Mutating a nanobody against phosphopantetheine adenylyltransferase

A protein surface that mixes charged, polar and greasy groups poses an awkward chemical problem. A binder gains by covering the hydrocarbon, but every polar group it covers loses contact with water and needs a new partner. The site considered here, formed from helices, a strand and a loop, is such a surface. It belongs to phosphopantetheine adenylyltransferase from Bacillota, an enzyme of coenzyme A biosynthesis, and the binder is a nanobody with three variable loops, CDR1, CDR2 and CDR3.

Target sequence: MHNKCVFAGTFDPPTAGHEKVVSVCLKMFDEVVVAVMTNGGKTPLLTVEERLSLLNKLYAGESRVKVISFGGAAVDLLERENTVFYVRGVRNTVDFEYENLDRFASKKLKKDMVTIYIPAEQEDLHISSTLVRNSVKFGKDFKGLVPAKIAEDLAAILKNK

Starting nanobody sequence: QVQLVESGGGLVQPGGSLRLSCVASGFTSSWITANWFRQAPGKEREFVAGVNRVLRTTYYADSVKGRFTVSRDDAKNTVYLQMNSLKPEDTGVYYCKRYDLRLSESLWGQGTQVTVSS

The predicted pose of the binder on its target:
Amino acid sequence: MHNKCVFAGTFDPPTAGHEKVVSVCLKMFDEVVVAVMTNGGKTPLLTVEERLSLLNKLYAGESRVKVISFGGAAVDLLERENTVFYVRGVRNTVDFEYENLDRFASKKLKKDMVTIYIPAEQEDLHISSTLVRNSVKFGKDFKGLVPAKIAEDLAAILKNK
Amino acid sequence: QVQLVESGGGLVQPGGSLRLSCVASGFTSSWITANWFRQAPGKEREFVAGVNRVLRTTYYADSVKGRFTVSRDDAKNTVYLQMNSLKPEDTGVYYCKRYDLRLSESLWGQGTQVTVSS
Repeated sequence: MHNKCVFAGTFDPPTAGHEKVVSVCLKMFDEVVVAVMTNGGKTPLLTVEERLSLLNKLYAGESRVKVISFGGAAVDLLERENTVFYVRGVRNTVDFEYENLDRFASKKLKKDMVTIYIPAEQEDLHISSTLVRNSVKFGKDFKGLVPAKIAEDLAAILKNK
Repeated sequence: QVQLVESGGGLVQPGGSLRLSCVASGFTSSWITANWFRQAPGKEREFVAGVNRVLRTTYYADSVKGRFTVSRDDAKNTVYLQMNSLKPEDTGVYYCKRYDLRLSESLWGQGTQVTVSS
């Protein structure tokens, strides 16, 4: 059996927290699909192209990571990727309750789905895309919140927003 | 459908130069990255260099920085890898990989052989 998982999110922007979830997945799975889920309801900070660009640069040297974008539901993505393993990061009980409600709904549509929650490390509990976006809004340094390899690229993108 | 074809490989002496080409056909305006990988016999495929259309940057593996240069010609839908100061360690099959937004995933070429030996 090939061990493949799907780690889906908005990645707006990608954070050091996302990077750590992928690193845990790489210890457990032969391949990790990092899926930028498209959103029709809100204007994101970064375009899909910008998010994919950052992730593709971040994982250019990691052949076991596949970056994609996807416009459908999580269960459709799992079918497309021919895997049952769906990974989410959680920082607290609020994250868990939200993700678990979504899991119940998804499991009715794909009964063999296996959801894996990866808790944030204690030192990373504050890291989120929201914190990065707020740091940008208030002119604060965000580079400790994002992977070092893409921090300058993200700064350059945001300078023109 | 998009197809990638690499060319320009060959046999070259240490210290020599080669220029690889990756030509794409099909839908091409939606690409985000074009990356070069290489695979030596008995080893895993490794990243060499790339260009990001959206970020407008080029990037390189540490082992090739200062020796290799990525460039592109959008009119010909071609990405180039200029390889200078070649070493025996650069020997391998060189692959072009292109991430296409419309396909939501990457495509690979068939590869071109580069051999650096005296």

All the structures here are computed models, and every binding outcome is a prediction drawn from them, not a measurement. Residues are numbered sequentially along each chain, without an antibody numbering scheme. Each design adds one mutation to the reference, meaning the best design so far. At first this is the starting nanobody, which the modeling cannot place on the target with confidence.

The first design carries L55F, replacing a branched aliphatic side chain in CDR2 with an aromatic ring. With the reference's position uncertain, binder Leu55 has no contacts we can trust. Predicted affinity is lower. The mutant's placement is just as uncertain, so the structure offers no explanation, and the reference stays.

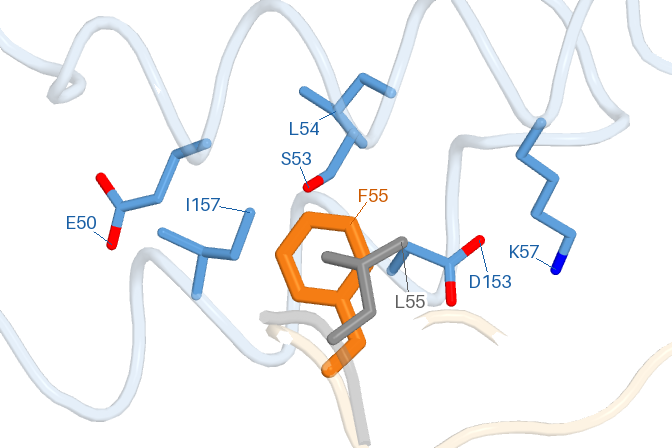
The L55F mutation near target Ser53, Leu54, Lys57, Asp153 and Ile157, with the old side chain in gray, the new one in orange and target residues in blue. Throughout, dashed lines are the polar contacts of just the one model drawn; the text goes by what most predictions agree on, which may be fewer bonds.

L55E puts a negative charge at the same position, where the leucine still has no known partners. This design also has lower predicted affinity and no dependable binding mode. A carboxylate is costly to bury, but we cannot tell whether that matters here.

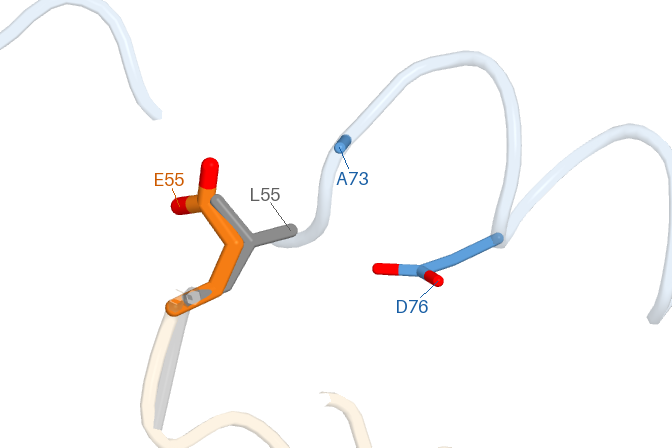
The L55E mutation near target Ala73 and Asp76, with the old binder laid onto the new pose.

In CDR1, I32Y exchanges binder Ile32, whose contacts are likewise undefined, for a larger aromatic residue with a hydroxyl. The predicted affinity comes out lower. The complex remains too uncertain to say why, and the isoleucine is kept.

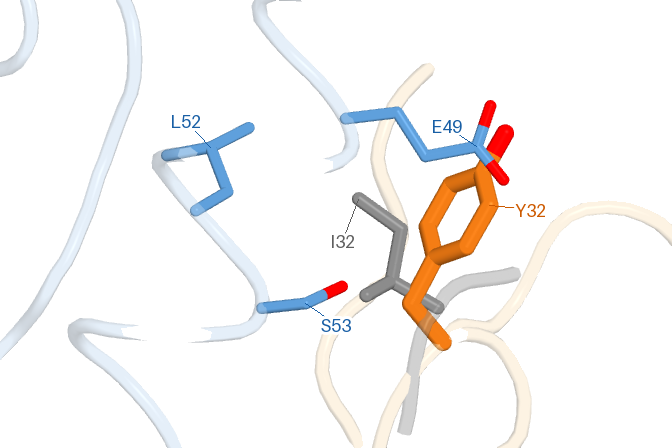
The I32Y mutation near target Glu49, Leu52 and Ser53.

L55M returns to the leucine of unknown contacts in CDR2 and makes it unbranched and more flexible, though still hydrophobic. Even this conservative swap lowers predicted affinity. No reliable arrangement of the two proteins emerges to explain it.

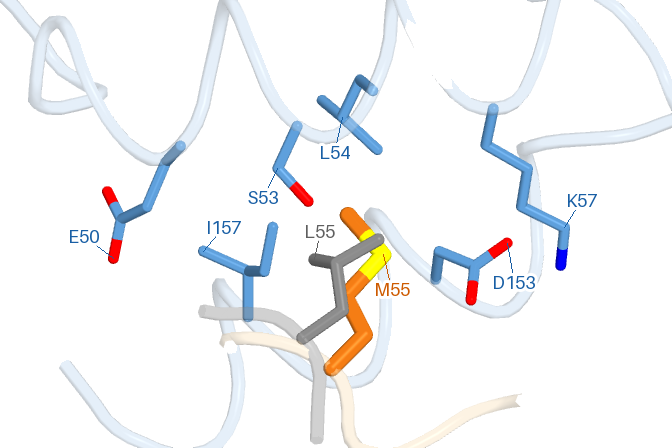
The L55M mutation near target Ser53, Leu54, Lys57, Asp153 and Ile157.

In CDR3, Y99K trades an aromatic ring for a flexible, positively charged chain. Binder Tyr99 cannot yet be assigned any partners. Affinity is predicted to be lower, and the nanobody is still not convincingly docked, so the starting sequence remains the reference.

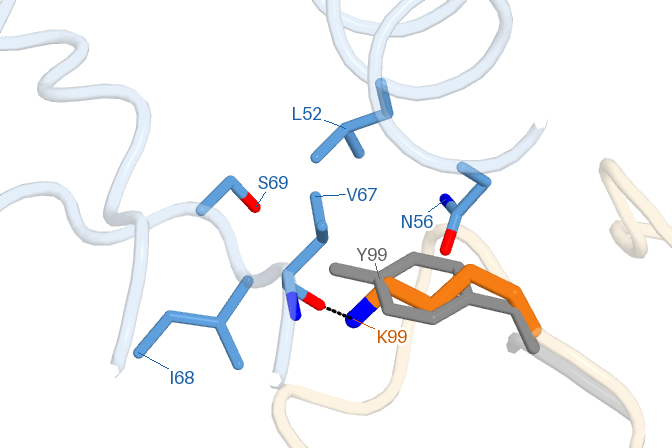
The Y99K mutation near target Leu52, Asn56, Val67, Ile68 and Ser69.

T33S removes a single methyl group from binder Thr33 in CDR1, another residue without established contacts. Predicted affinity is much higher, and the nanobody now takes up a credible position on the target. Ser33 itself only grazes target Asn56, too little to account for the gain. Perhaps losing the methyl relieves crowding or lets neighboring loops settle, but that is an inference. T33S is carried forward into the new reference, whose contacts we can now read.

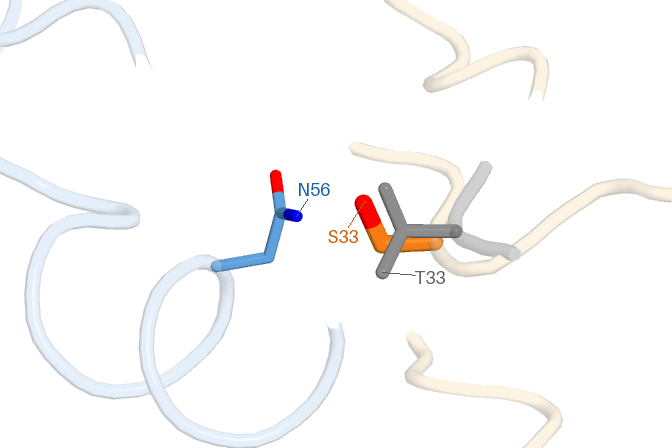
The T33S mutation beside target Asn56.

On this background, Y99R replaces a tyrosine that lies against target Leu52, Asn56 and Val67 and hydrogen bonds to the backbone of Val67. The design has much lower predicted affinity, and its placement becomes unreliable again. Arginine can donate hydrogen bonds, but like the lysine tried earlier it brings charge and flexibility to a partly greasy spot that probably suits a neutral ring.

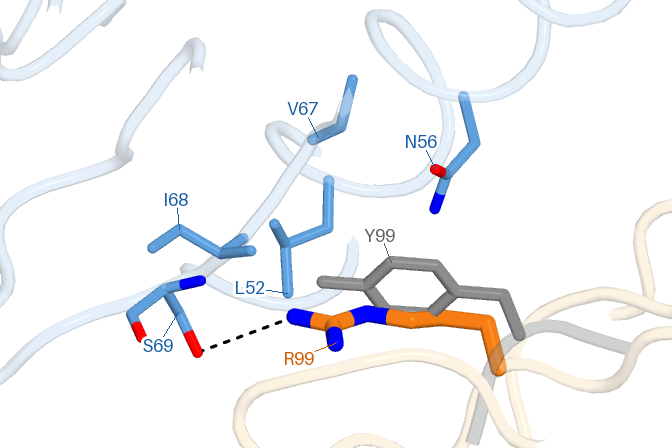
The Y99R mutation near target Leu52, Asn56, Val67, Ile68 and Ser69.

I32Y is now tried in the presence of Ser33. In this reference, binder Ile32 rests on target Glu49, Leu52 and Ser53, along one helix. The mutation leaves predicted affinity far lower, and no trustworthy pose survives. Tyrosine has fared worse on both backgrounds, which suggests that its long, rigid side chain does not fit where the compact isoleucine meets the helix.

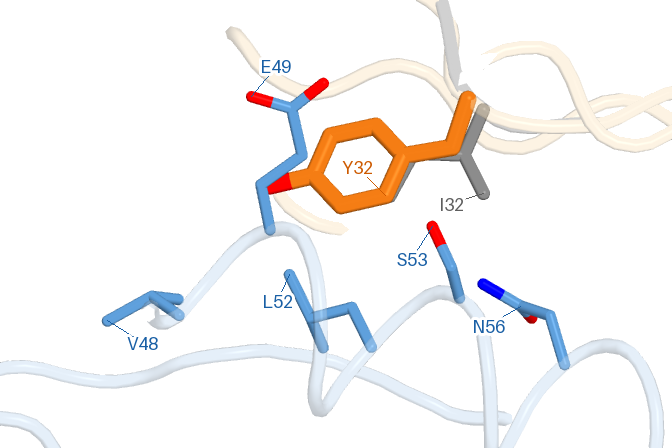
The I32Y mutation on the Ser33 background, near target Val48, Glu49, Leu52, Ser53 and Asn56.

Y99F deletes only the hydroxyl of binder Tyr99, the residue that covers target Leu52, Asn56 and Val67 and bonds to the Val67 backbone. Predicted affinity is lower. Phe99 keeps those packing partners and adds target Ile68, but the hydrogen bond is gone, as is one from binder Ser104 to the backbone of target Ser69. Taken with the lysine and arginine results, this suggests that the ring supplies the fit while the hydroxyl helps fasten CDR3 to the strand. The tyrosine stays.

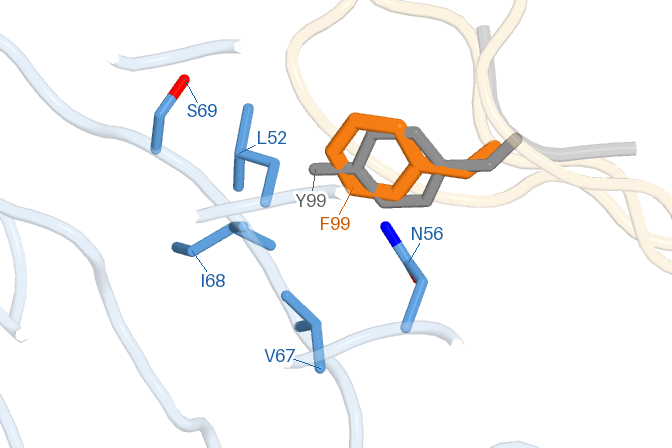
The Y99F mutation near target Leu52, Asn56, Val67, Ile68 and Ser69.

Further along CDR3, E105S changes binder Glu105, which forms a salt bridge with target Arg80. Predicted affinity is essentially unchanged. Ser105 makes no consistent contact with the target, so the salt bridge seems to be worth little, as is common when water competes for both charges. With nothing gained, the reference keeps its glutamate.

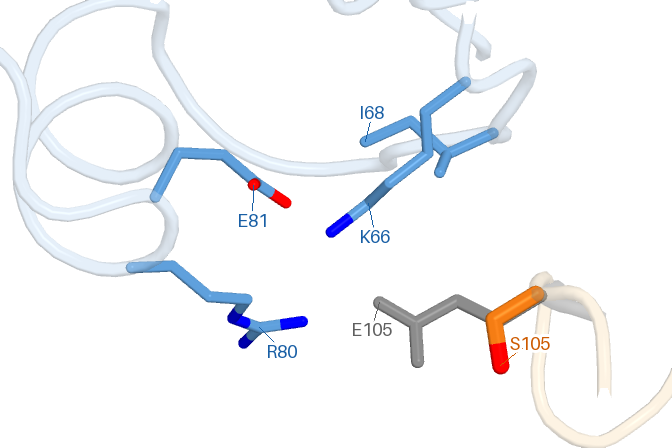
The E105S mutation near target Lys66, Ile68, Arg80 and Glu81.

S104M alters the neighboring residue, binder Ser104, which hydrogen bonds to both the backbone and the side chain of target Ser69. The result is lower predicted affinity. Met104 only brushes target Val67, Ile68, Ser69 and Arg80. Such loose contact from a longer side chain probably cannot repay the loss of well-aimed hydrogen bonds, and the serine is retained.

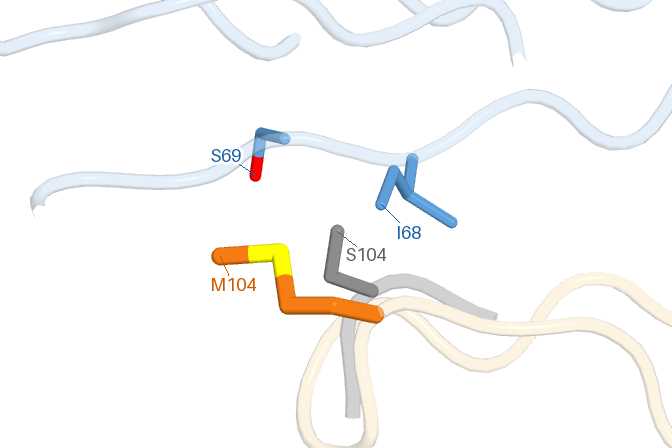
The S104M mutation beside target Ile68 and Ser69.

L55Y revisits CDR2, where the surroundings of binder Leu55 are now visible. It nestles among target Ser53, Leu54, Lys57, Asp153 and Ile157, bridging two helical segments. With tyrosine, predicted affinity is much lower. The nanobody is modeled in a different pose, with Tyr55 against target Ala73 and Leu109, so these contacts do not add to the original interface. The leucine's niche probably selects for shape as well as hydrophobicity. That would also fit the earlier phenylalanine, glutamate and methionine results, although those came from uncertain models.

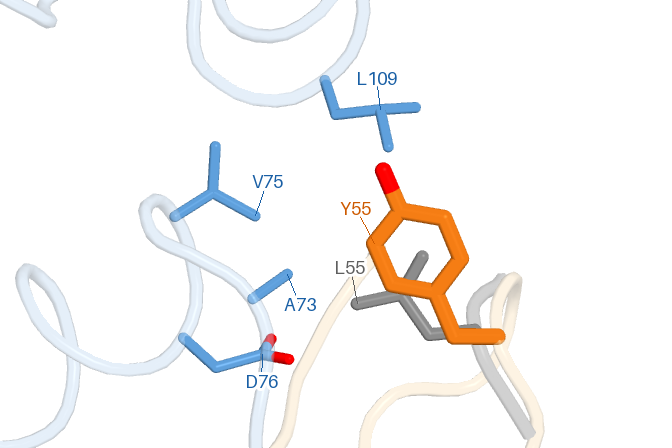
The L55Y mutation near target Ala73, Val75, Asp76 and Leu109, with the old binder laid onto the new pose.

Also in CDR2, Y59E substitutes a carboxylate for binder Tyr59, which leans on target Lys57 and Ala60. This design's predicted affinity is lower. Glu59 forms a salt bridge with target Lys149, but the ring's packing disappears. Elsewhere, binder Leu55 loses touch with target Ile157, and binder Ser104 loses its bond to the backbone of target Ser69. The ring may help seat the whole nanobody in a way that an ion pair does not, and the reference is unchanged.

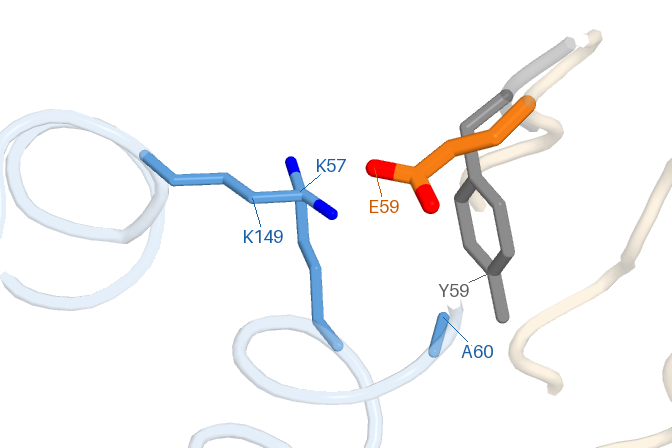
The Y59E mutation near target Lys57, Ala60 and Lys149.

V54T swaps a methyl for a hydroxyl on binder Val54, a CDR2 residue that sits against target Glu49 and Ser53. Predicted affinity is higher. Thr54 preserves the packing on both residues and now also hydrogen bonds to each. Threonine has nearly the shape of valine, so it likely fills the same space while offering partners to polar groups that valine merely covered. V54T joins T33S in the reference.

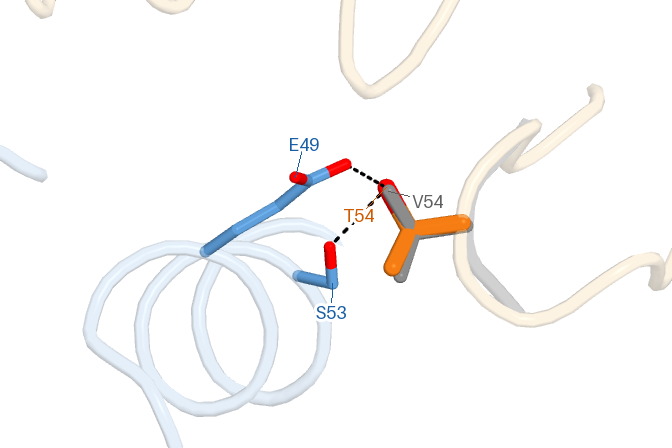
The V54T mutation beside target Glu49 and Ser53.

S104T adds a methyl to binder Ser104, which still bonds to the backbone and side chain of target Ser69. Against the updated reference, predicted affinity is lower. Thr104 hydrogen bonds to target Arg80 instead, binder Tyr99 loses its bond to the backbone of target Val67, and binder Glu105 comes close to the like charge of target Glu81. Keeping a hydroxyl is apparently not enough. Since methionine also fares worse, the position seems to need a side chain as small as serine for CDR3 to lie snugly along the strand.

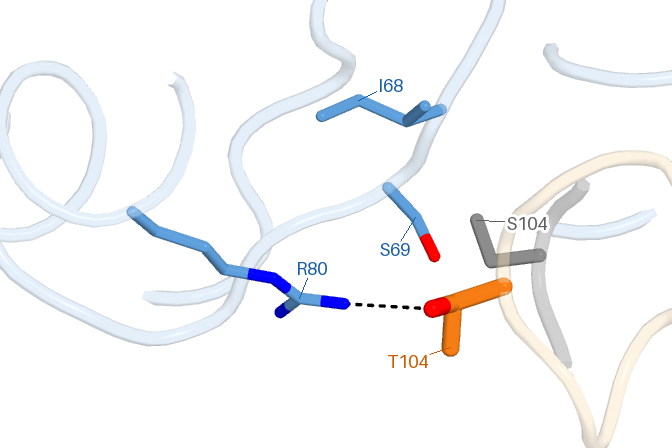
The S104T mutation near target Ile68, Ser69 and Arg80.

The best design overall therefore carries T33S and V54T. Its predicted affinity is much higher than that of the starting nanobody, though its modeled interface is only moderately confident.

Final nanobody sequence: QVQLVESGGGLVQPGGSLRLSCVASGFTSSWISANWFRQAPGKEREFVAGVNRTLRTTYYADSVKGRFTVSRDDAKNTVYLQMNSLKPEDTGVYYCKRYDLRLSESLWGQGTQVTVSS

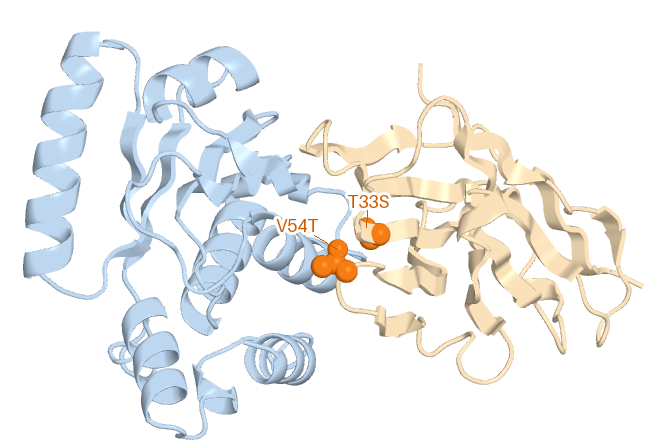
The whole final complex, with the target in pale blue, the binder in pale orange and the side chains that differ from the start as orange spheres.

On the helical part of this target, the predictions favor compact side chains matched to the local chemistry. Binder Ile32 supplies aliphatic packing on target Glu49, Leu52 and Ser53, and binder Leu55 fits beside target Leu54, Lys57 and Ile157. Serine is preferred to threonine at binder position 33, for reasons the contacts leave unclear. At position 54, threonine both packs and hydrogen bonds with target Glu49 and Ser53, while the ring of binder Tyr59 rests on target Lys57.

Along the strand, the predictions favor precisely placed hydroxyls: binder Tyr99 bonding to the backbone of target Val67, and binder Ser104 to target Ser69. Other modeled contacts were never tested by mutation. These are binder Phe47, in the framework, on target Ala60 and Gly61, binder Asn52 bonding to the backbone of target Ser53, and binder Arg53 and Leu101 making a salt bridge and a packing contact, respectively, with target Glu49.

The changes to avoid, by these predictions, are aromatic bulk at binder positions 32 and 55, a charge in place of Leu55, Tyr59 or Tyr99, loss of the Tyr99 hydroxyl, and a larger side chain at 104. The salt bridges examined at positions 59 and 105 bring no evident benefit, and the models give more weight to close packing joined with well-placed hydrogen bonds.